Target, a bacterial DUF5615 domain-containing protein: MKFLADENVPLPSAVLLRHLGWNVRHIAEDCPSEKDSAVMKIARDEERILITFDRDYGELIFKRMLPSPAGIIYLRFEPYYPSEAGEIIAGLIETGKINFMGKFTVIRNDGHIRQRPLPV

Starting nanobody: QVQLQESGGGLVQAGGSLRLSCAASGRTKGILTMGWFRQAPGTEREFVAAIDSVFGNTYYADSVKGRFTISIDKAKNTVYLQMNSLKPEDTAVYYCAARRLTEYYGTWDYWGQGTQVTVSS

Here is the predicted structure of the unmutated complex.
Amino acid sequence: MKFLADENVPLPSAVLLRHLGWNVRHIAEDCPSEKDSAVMKIARDEERILITFDRDYGELIFKRMLPSPAGIIYLRFEPYYPSEAGEIIAGLIETGKINFMGKFTVIRNDGHIRQRPLPV
Amino acid sequence: QVQLQESGGGLVQAGGSLRLSCAASGRTKGILTMGWFRQAPGTEREFVAAIDSVFGNTYYADSVKGRFTISIDKAKNTVYLQMNSLKPEDTAVYYCAARRLTEYYGTWDYWGQGTQVTVSS
Repeated sequence: MKFLADENVPLPSAVLLRHLGWNVRHIAEDCPSEKDSAVMKIARDEERILITFDRDYGELIFKRMLPSPAGIIYLRFEPYYPSEAGEIIAGLIETGKINFMGKFTVIRNDGHIRQRPLPV
Repeated sequence: QVQLQESGGGLVQAGGSLRLSCAASGRTKGILTMGWFRQAPGTEREFVAAIDSVFGNTYYADSVKGRFTISIDKAKNTVYLQMNSLKPEDTAVYYCAARRLTEYYGTWDYWGQGTQVTVSS
């Protein structure tokens, strides 16, 4: 699995995921201030699961029908600290019970997860 | 699987100090982060501080930054919260919490029973 962390994802979360062995690219390191459509194109072209706190990606995929990346993880919570998003994603991968590929996944801080297939 | 035991709470006058301890026992391998939350009557549980076991980074809520210090003794699996310059607003039950790489996600996985801190004016 390869990930792309949007600019709004704190860098310590990407660093944690890299330390745990996952391939993670962070937009702020290469392409700061990119528009959502450009970020999503990068994720699609590189076959990455996009990680974001921005709700607007749902509109791009489901209303505007832009081509889908490998997956989208939408973090719908206010993190207590910069690495928390990374910890949550790592924990989910370690369970082996959640497949992010091909899914639009919504994660809340109360443990609630919703998944919806991405359009093909 | 992980038990957390807090100690060190009590009554203290404003401006005073307390040190909380939280000992972790059981299946402690894979703990990523330990931290403290607090809850005053009639409020939601509030984040106070955290320390990660990977890099040793510390994090604080804005309301306690500069007054509280979190630290860890990895050999004892014990996290500490040094609370200085205490204010009446710091009065709460303080909970130790841990996040572990586990089968379950989305919340802090383990919680202690809490220890009362009361700051009198």

The site combined helices, carrying target Val15, Leu16, His19 and the stretch from Ser83 to Thr95, with a loop bearing Tyr80 and Tyr81 and a strand and turn from Ile107 to Ile113. Numbering runs sequentially along each chain, with no antibody scheme. All structures and binding outcomes here were computed, not measured.

## Candidate 1: positions 33 and 103

Thr33Asn replaced a CDR1 residue hydrogen-bonded to target Glu87, and Glu103Arg a CDR3 residue that grazed target Thr95 and Lys97. Should both be made, recognition of the target was predicted to deteriorate. No reliable pose emerged, and neither replacement could be singled out. The starting sequence remained the working design.

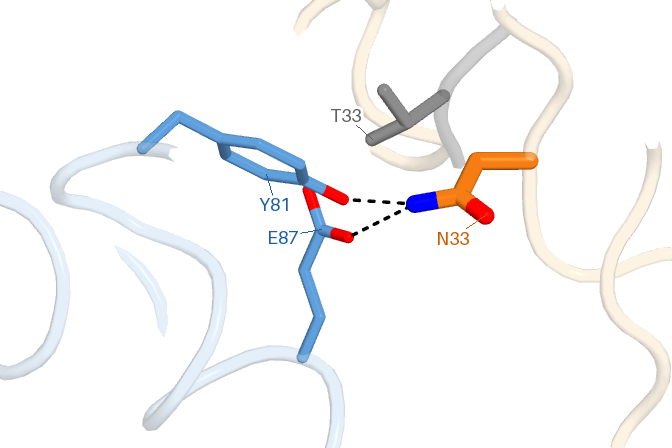
Thr33Asn beside target Tyr81 and Glu87, with the old side chain gray, the new one orange and target residues blue. The close-ups each come from a single predicted structure, whose polar contacts are dashed; a bond that most other predictions lack is treated as absent in the text.

## Candidate 2: position 106

Gly106Tyr added a ring in CDR3, where glycine had skimmed target Arg108 through Gly111. As I read the prediction, it was a non-event for binding. The tyrosine packed against target Ile88 and Gly111, while contacts elsewhere came and went. There appeared to be room for bulk but no net reward, and glycine stayed.

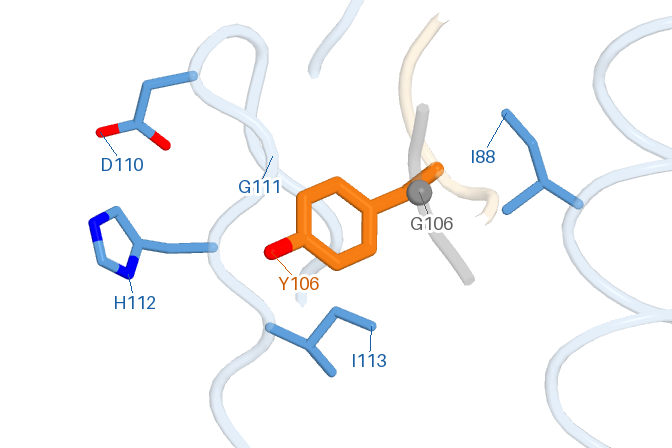
Gly106Tyr with target Ile88 and Asp110 through Ile113.

## Candidate 3: positions 32 and 107

Leu32Tyr enlarged a CDR1 residue resting on target Glu87, and Thr107Lys put a positive charge where CDR3 met target Asp110. The modelled variant looked like a worse binder than the working design and was dropped. Its placement was uncertain, leaving it unclear whether lysine reached the aspartate or which replacement did the harm.

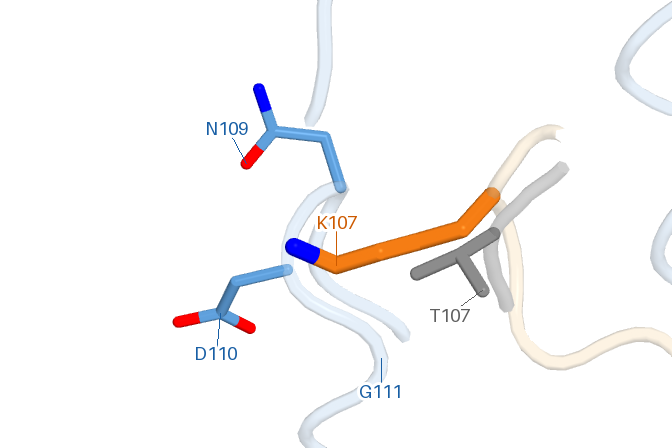
Thr107Lys near target Asn109, Asp110 and Gly111.

## Candidate 4: position 104

Tyr104Trp enlarged a CDR3 residue that had no consistent target contact. The variant was predicted to be less able to bind. It had no dependable pose, so contacts offered no explanation, though the larger indole may have been hard to accommodate. Tyrosine was retained.

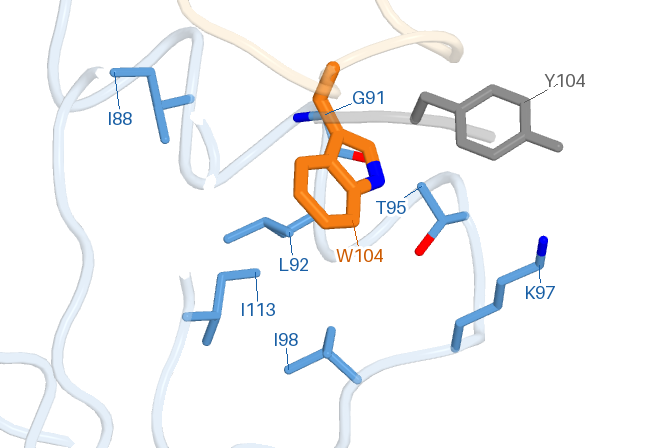
Tyr104Trp laid onto the earlier design's pose, near target Ile88, Leu92, Thr95 and Ile113.

## Candidate 5: position 33

Thr33Asp placed an acid on the CDR1 residue that hydrogen-bonded to target Glu87. With it in place, computed binding was far weaker than for the working design. The complex could not be modelled with confidence, but repulsion between the aspartate and Glu87 was a likely cause. Threonine stayed.

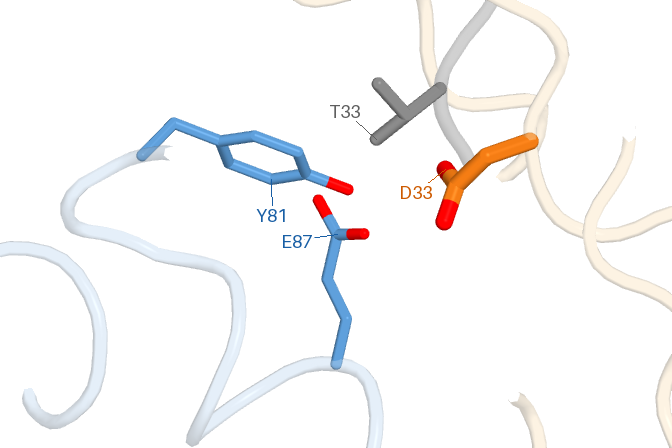
Thr33Asp beside target Tyr81 and Glu87.

## Candidate 6: positions 106 and 108

In CDR3, Gly106Asp added an acid where glycine brushed target Arg108 through Gly111, and Trp108Asn removed a ring lying against target Tyr81. Recognition was expected to deteriorate should both be made, and the pair was set aside. No trustworthy pose resulted. Lost aromatic packing or a new charge near target Asp110 could have been responsible.

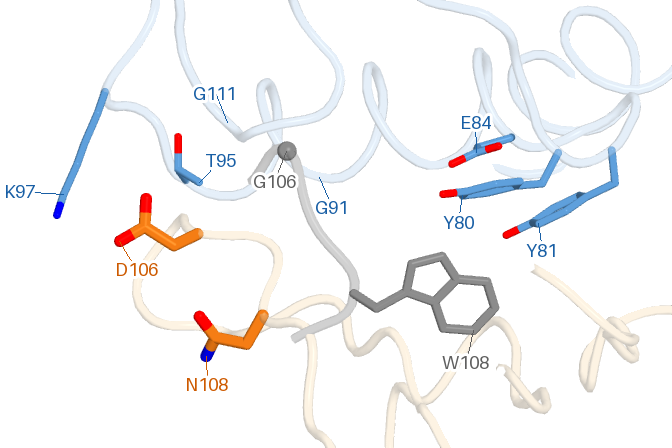
Trp108Asn and Gly106Asp laid onto the earlier design's pose, with target residues including Tyr80, Tyr81, Glu84 and Gly111.

## Candidate 7: positions 55 and 101

Phe55Tyr added a hydroxyl to the CDR2 ring covering target Val15, Leu16 and His19. Leu101Met altered the CDR3 residue against target Ala90 and Glu94. I took the prediction as a large loss for binding, and neither was kept. The pose was unresolved. A polar tip may have suited the largely nonpolar patch poorly, but the more flexible methionine was also a suspect.

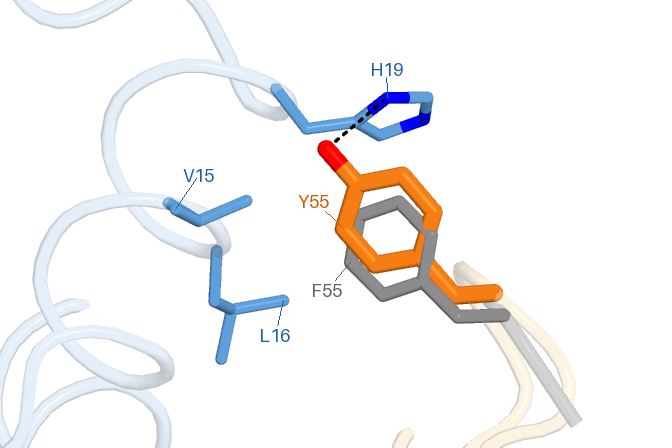
Phe55Tyr with target Val15, Leu16 and His19.

## Candidate 8: position 108

Trp108Phe shrank the CDR3 ring that lay against target Tyr81. In the model, this looked like a better binder, and it became the working design. Phenylalanine kept the Tyr81 contact, while binder Tyr104 gained packing against target Ile107 and Ile113 and a hydrogen bond to the backbone of target Arg108. The smaller ring probably let CDR3 settle more closely onto the strands.

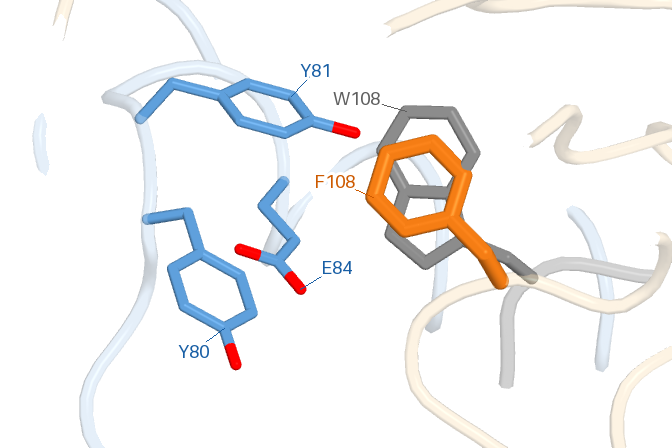
Trp108Phe with target Tyr80, Tyr81 and Glu84.

## Candidate 9: positions 52 and 107

Asp52Asn neutralized a CDR2 residue at the fringe of target Glu87. Thr107Ile removed the hydroxyl from a CDR3 residue that now packed against target Asn109 and shared a backbone hydrogen bond with it. The pair was predicted to leave the binder far less able to bind and was discarded.

Asn52 gained a hydrogen bond to Glu87, and Ile107 kept the Asn109 contacts. Despite some new packing elsewhere, binder Tyr104 lost its hold on target Ile88 and Leu92, and binder Val54 on target Leu16. Those nonpolar contacts may have outweighed the gains, though neither replacement could be blamed alone.

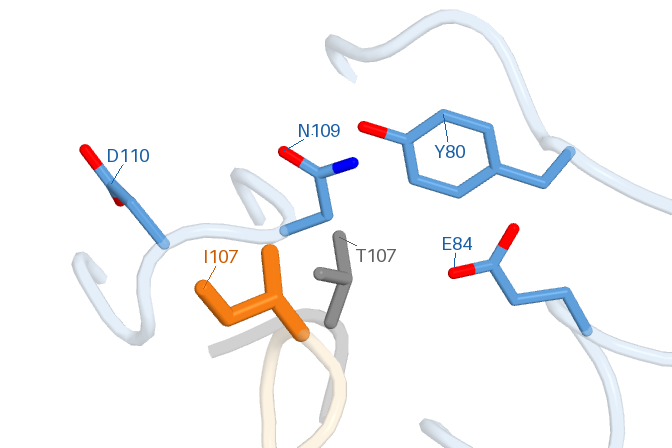
Thr107Ile with target Tyr80, Glu84, Asn109 and Asp110.

## Candidate 10: position 101

Leu101Ile moved the branch point of the CDR3 side chain resting on target Ala90 and Glu94. With isoleucine in place, modelled binding was weaker, so leucine stayed. Isoleucine kept both contacts and also reached target Leu20, so contacts did not explain the decline. Branching next to the backbone may have strained the loop.

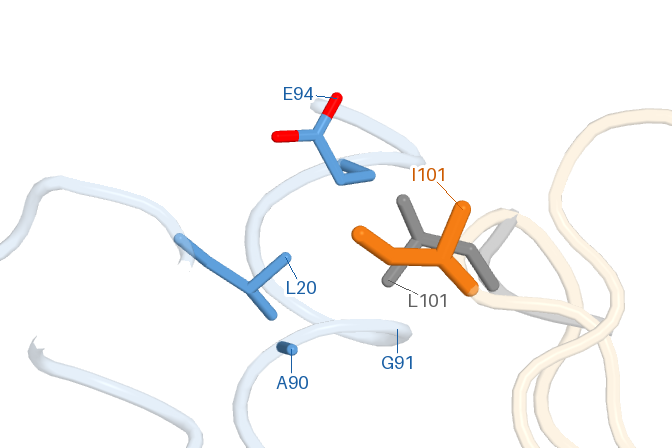
Leu101Ile among target Leu20, Ala90, Gly91 and Glu94.

## Candidate 11: positions 54 and 102

Val54Ile lengthened a CDR2 residue touching target Leu16 and His19. Thr102Gly removed a CDR3 side chain that grazed target Gly91, Glu94 and Thr95. Should both be made, recognition was predicted to improve, and both entered the working design. Ile54 packed only against His19, and Gly102 remained peripheral, so no new contact accounted for the gain. Glycine may have eased the loop's turn, but the replacements were never tested separately.

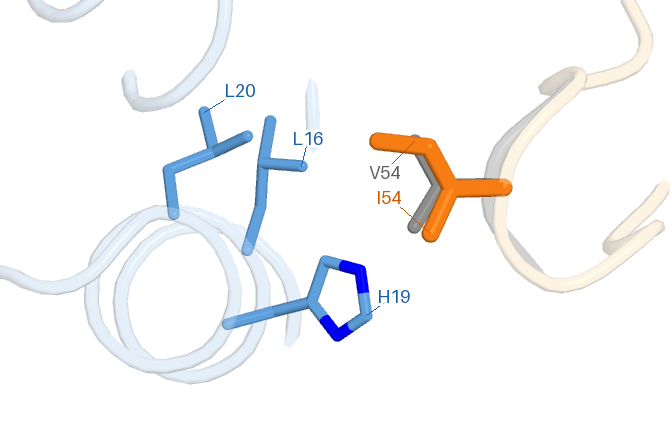
Val54Ile with target Leu16, His19 and Leu20.

## Candidate 12: position 99

Arg99Thr shortened and neutralized the CDR3 residue that formed salt bridges with target Glu84 and Glu87 and packed against Glu87 and Ile88. To my eye, the computed result was a heavy loss for binding, and arginine stayed. Threonine managed only a hydrogen bond to Glu87. Binder Thr107 picked up contacts with Glu84, but neutral groups apparently could not substitute for a long, positive side chain between the acids.

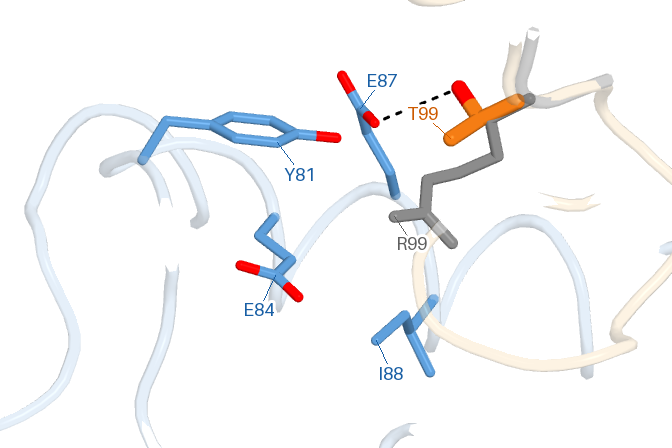
Arg99Thr with target Tyr81, Glu84, Glu87 and Ile88.

## Candidate 13: position 100

Arg100Val removed a CDR3 charge that had no lasting contact with the target. The modelled variant looked like neither a better nor a worse binder and was not adopted. Valine also stayed clear of the target, suggesting that this arginine, unlike its neighbor, contributed little.

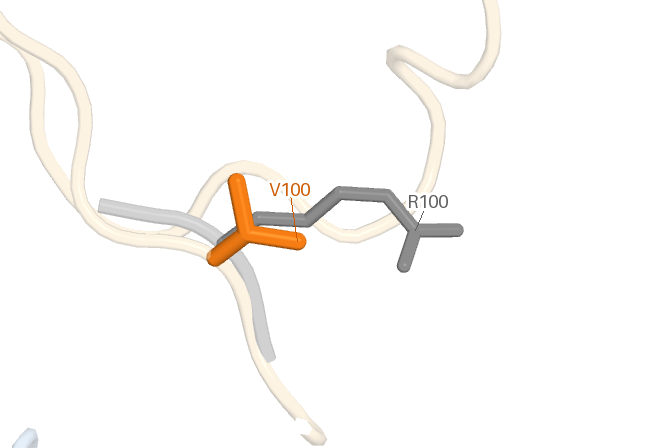
Arg100Val, with no target residue close enough to be drawn.

## Candidate 14: positions 52 and 55

In CDR2, Asp52Gly removed an acid that just reached target Glu87, and Phe55Met replaced the ring over target Val15, Leu16 and His19. The binder was expected to remain about as able to bind, and the working design stood. Gly52 made no stable contact, while methionine covered the same patch as phenylalanine. Nonpolar bulk seemed sufficient there, at least alongside Gly52.

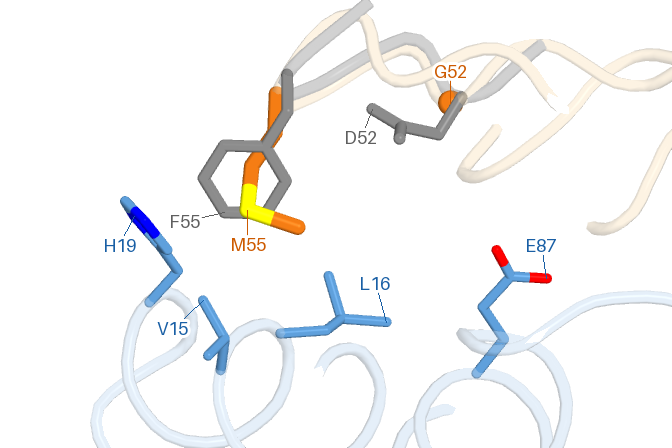
Phe55Met and Asp52Gly with target Val15, Leu16, His19 and Glu87.

## Candidate 15: position 105

Tyr105Arg introduced a positive charge at a CDR3 position that by now only brushed target Asp110 and Gly111. With arginine in place, predicted binding was stronger, and the replacement was carried forward. Arg105 merely grazed Gly111 and formed no salt bridge, so direct contacts did not explain the gain. Longer-range attraction to the acidic site was one possibility.

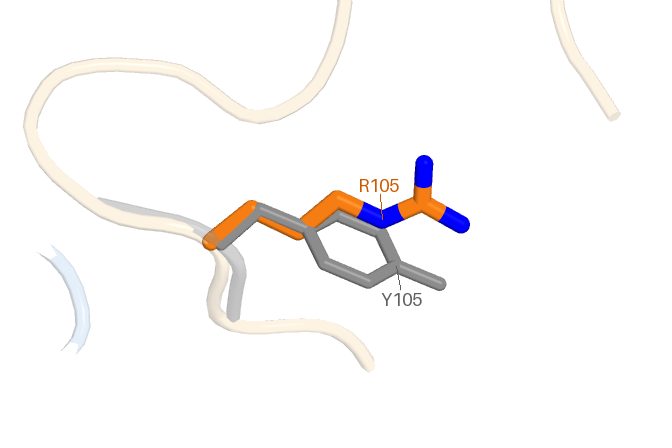
Tyr105Arg, with no target residue near enough to be drawn.

## Candidate 16: position 33

Thr33Ala trimmed the CDR1 residue that packed against target Tyr81 and hydrogen-bonded to Glu87. Should it be made, recognition was predicted to continue essentially unaltered, and threonine was kept. Alanine made only glancing contact with either, while binder Ile54 gained packing against target Leu16. The hydrogen bond therefore seemed dispensable, and the earlier decline with aspartate more likely reflected its charge.

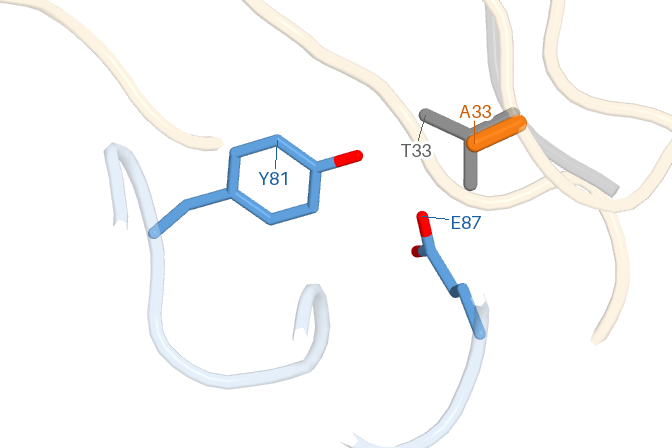
Thr33Ala beside target Tyr81 and Glu87.

## The design and its target

The best design was candidate 15, carrying Val54Ile, Thr102Gly, Tyr105Arg and Trp108Phe. It was predicted to bind far better than the starting nanobody, with a moderately confident interface.

Final sequence: QVQLQESGGGLVQAGGSLRLSCAASGRTKGILTMGWFRQAPGTEREFVAAIDSIFGNTYYADSVKGRFTISIDKAKNTVYLQMNSLKPEDTAVYYCAARRLGEYRGTFDYWGQGTQVTVSS

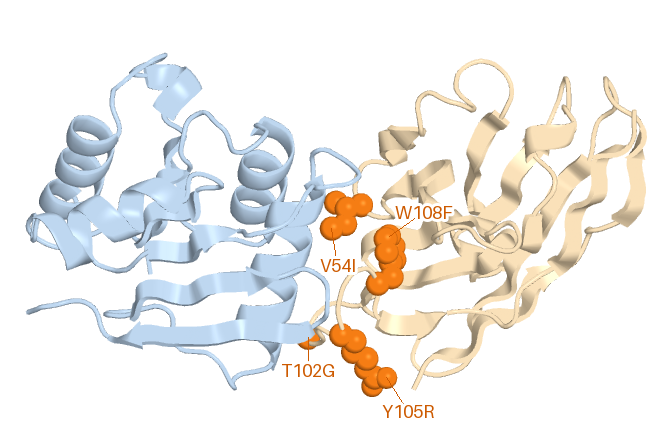
The final complex, with the target pale blue, the binder pale orange and side chains that differ from the start as orange spheres.

The predictions favored a positive charge at the acidic center of the site, with packing on either side. Binder Arg99 bridged target Glu84 and Glu87, and nearby position 33 suited a small, uncharged residue. Phenylalanine was preferred to tryptophan at binder position 108, joining framework Phe37, Phe47 and CDR2 Tyr59 around target Tyr80 and Tyr81.

Binder Tyr104 covered target Ile88, Leu92, Ile107 and Ile113, while binder Thr107 paired with the backbone of target Asn109. The helical surface suited leucine at binder position 101 and nonpolar bulk at 54 and 55. Arg105 was favored, as was Gly102 together with Ile54, whereas positions 100 and 106 tolerated the single replacements tried.

The predictions argued most strongly against removing Arg99 or placing an acid at 33, and also against Trp104 and Ile101. Phe55Tyr with Leu101Met and Asp52Asn with Thr107Ile were strongly disfavored as pairs, and an added contact alone was no assurance of better predicted binding.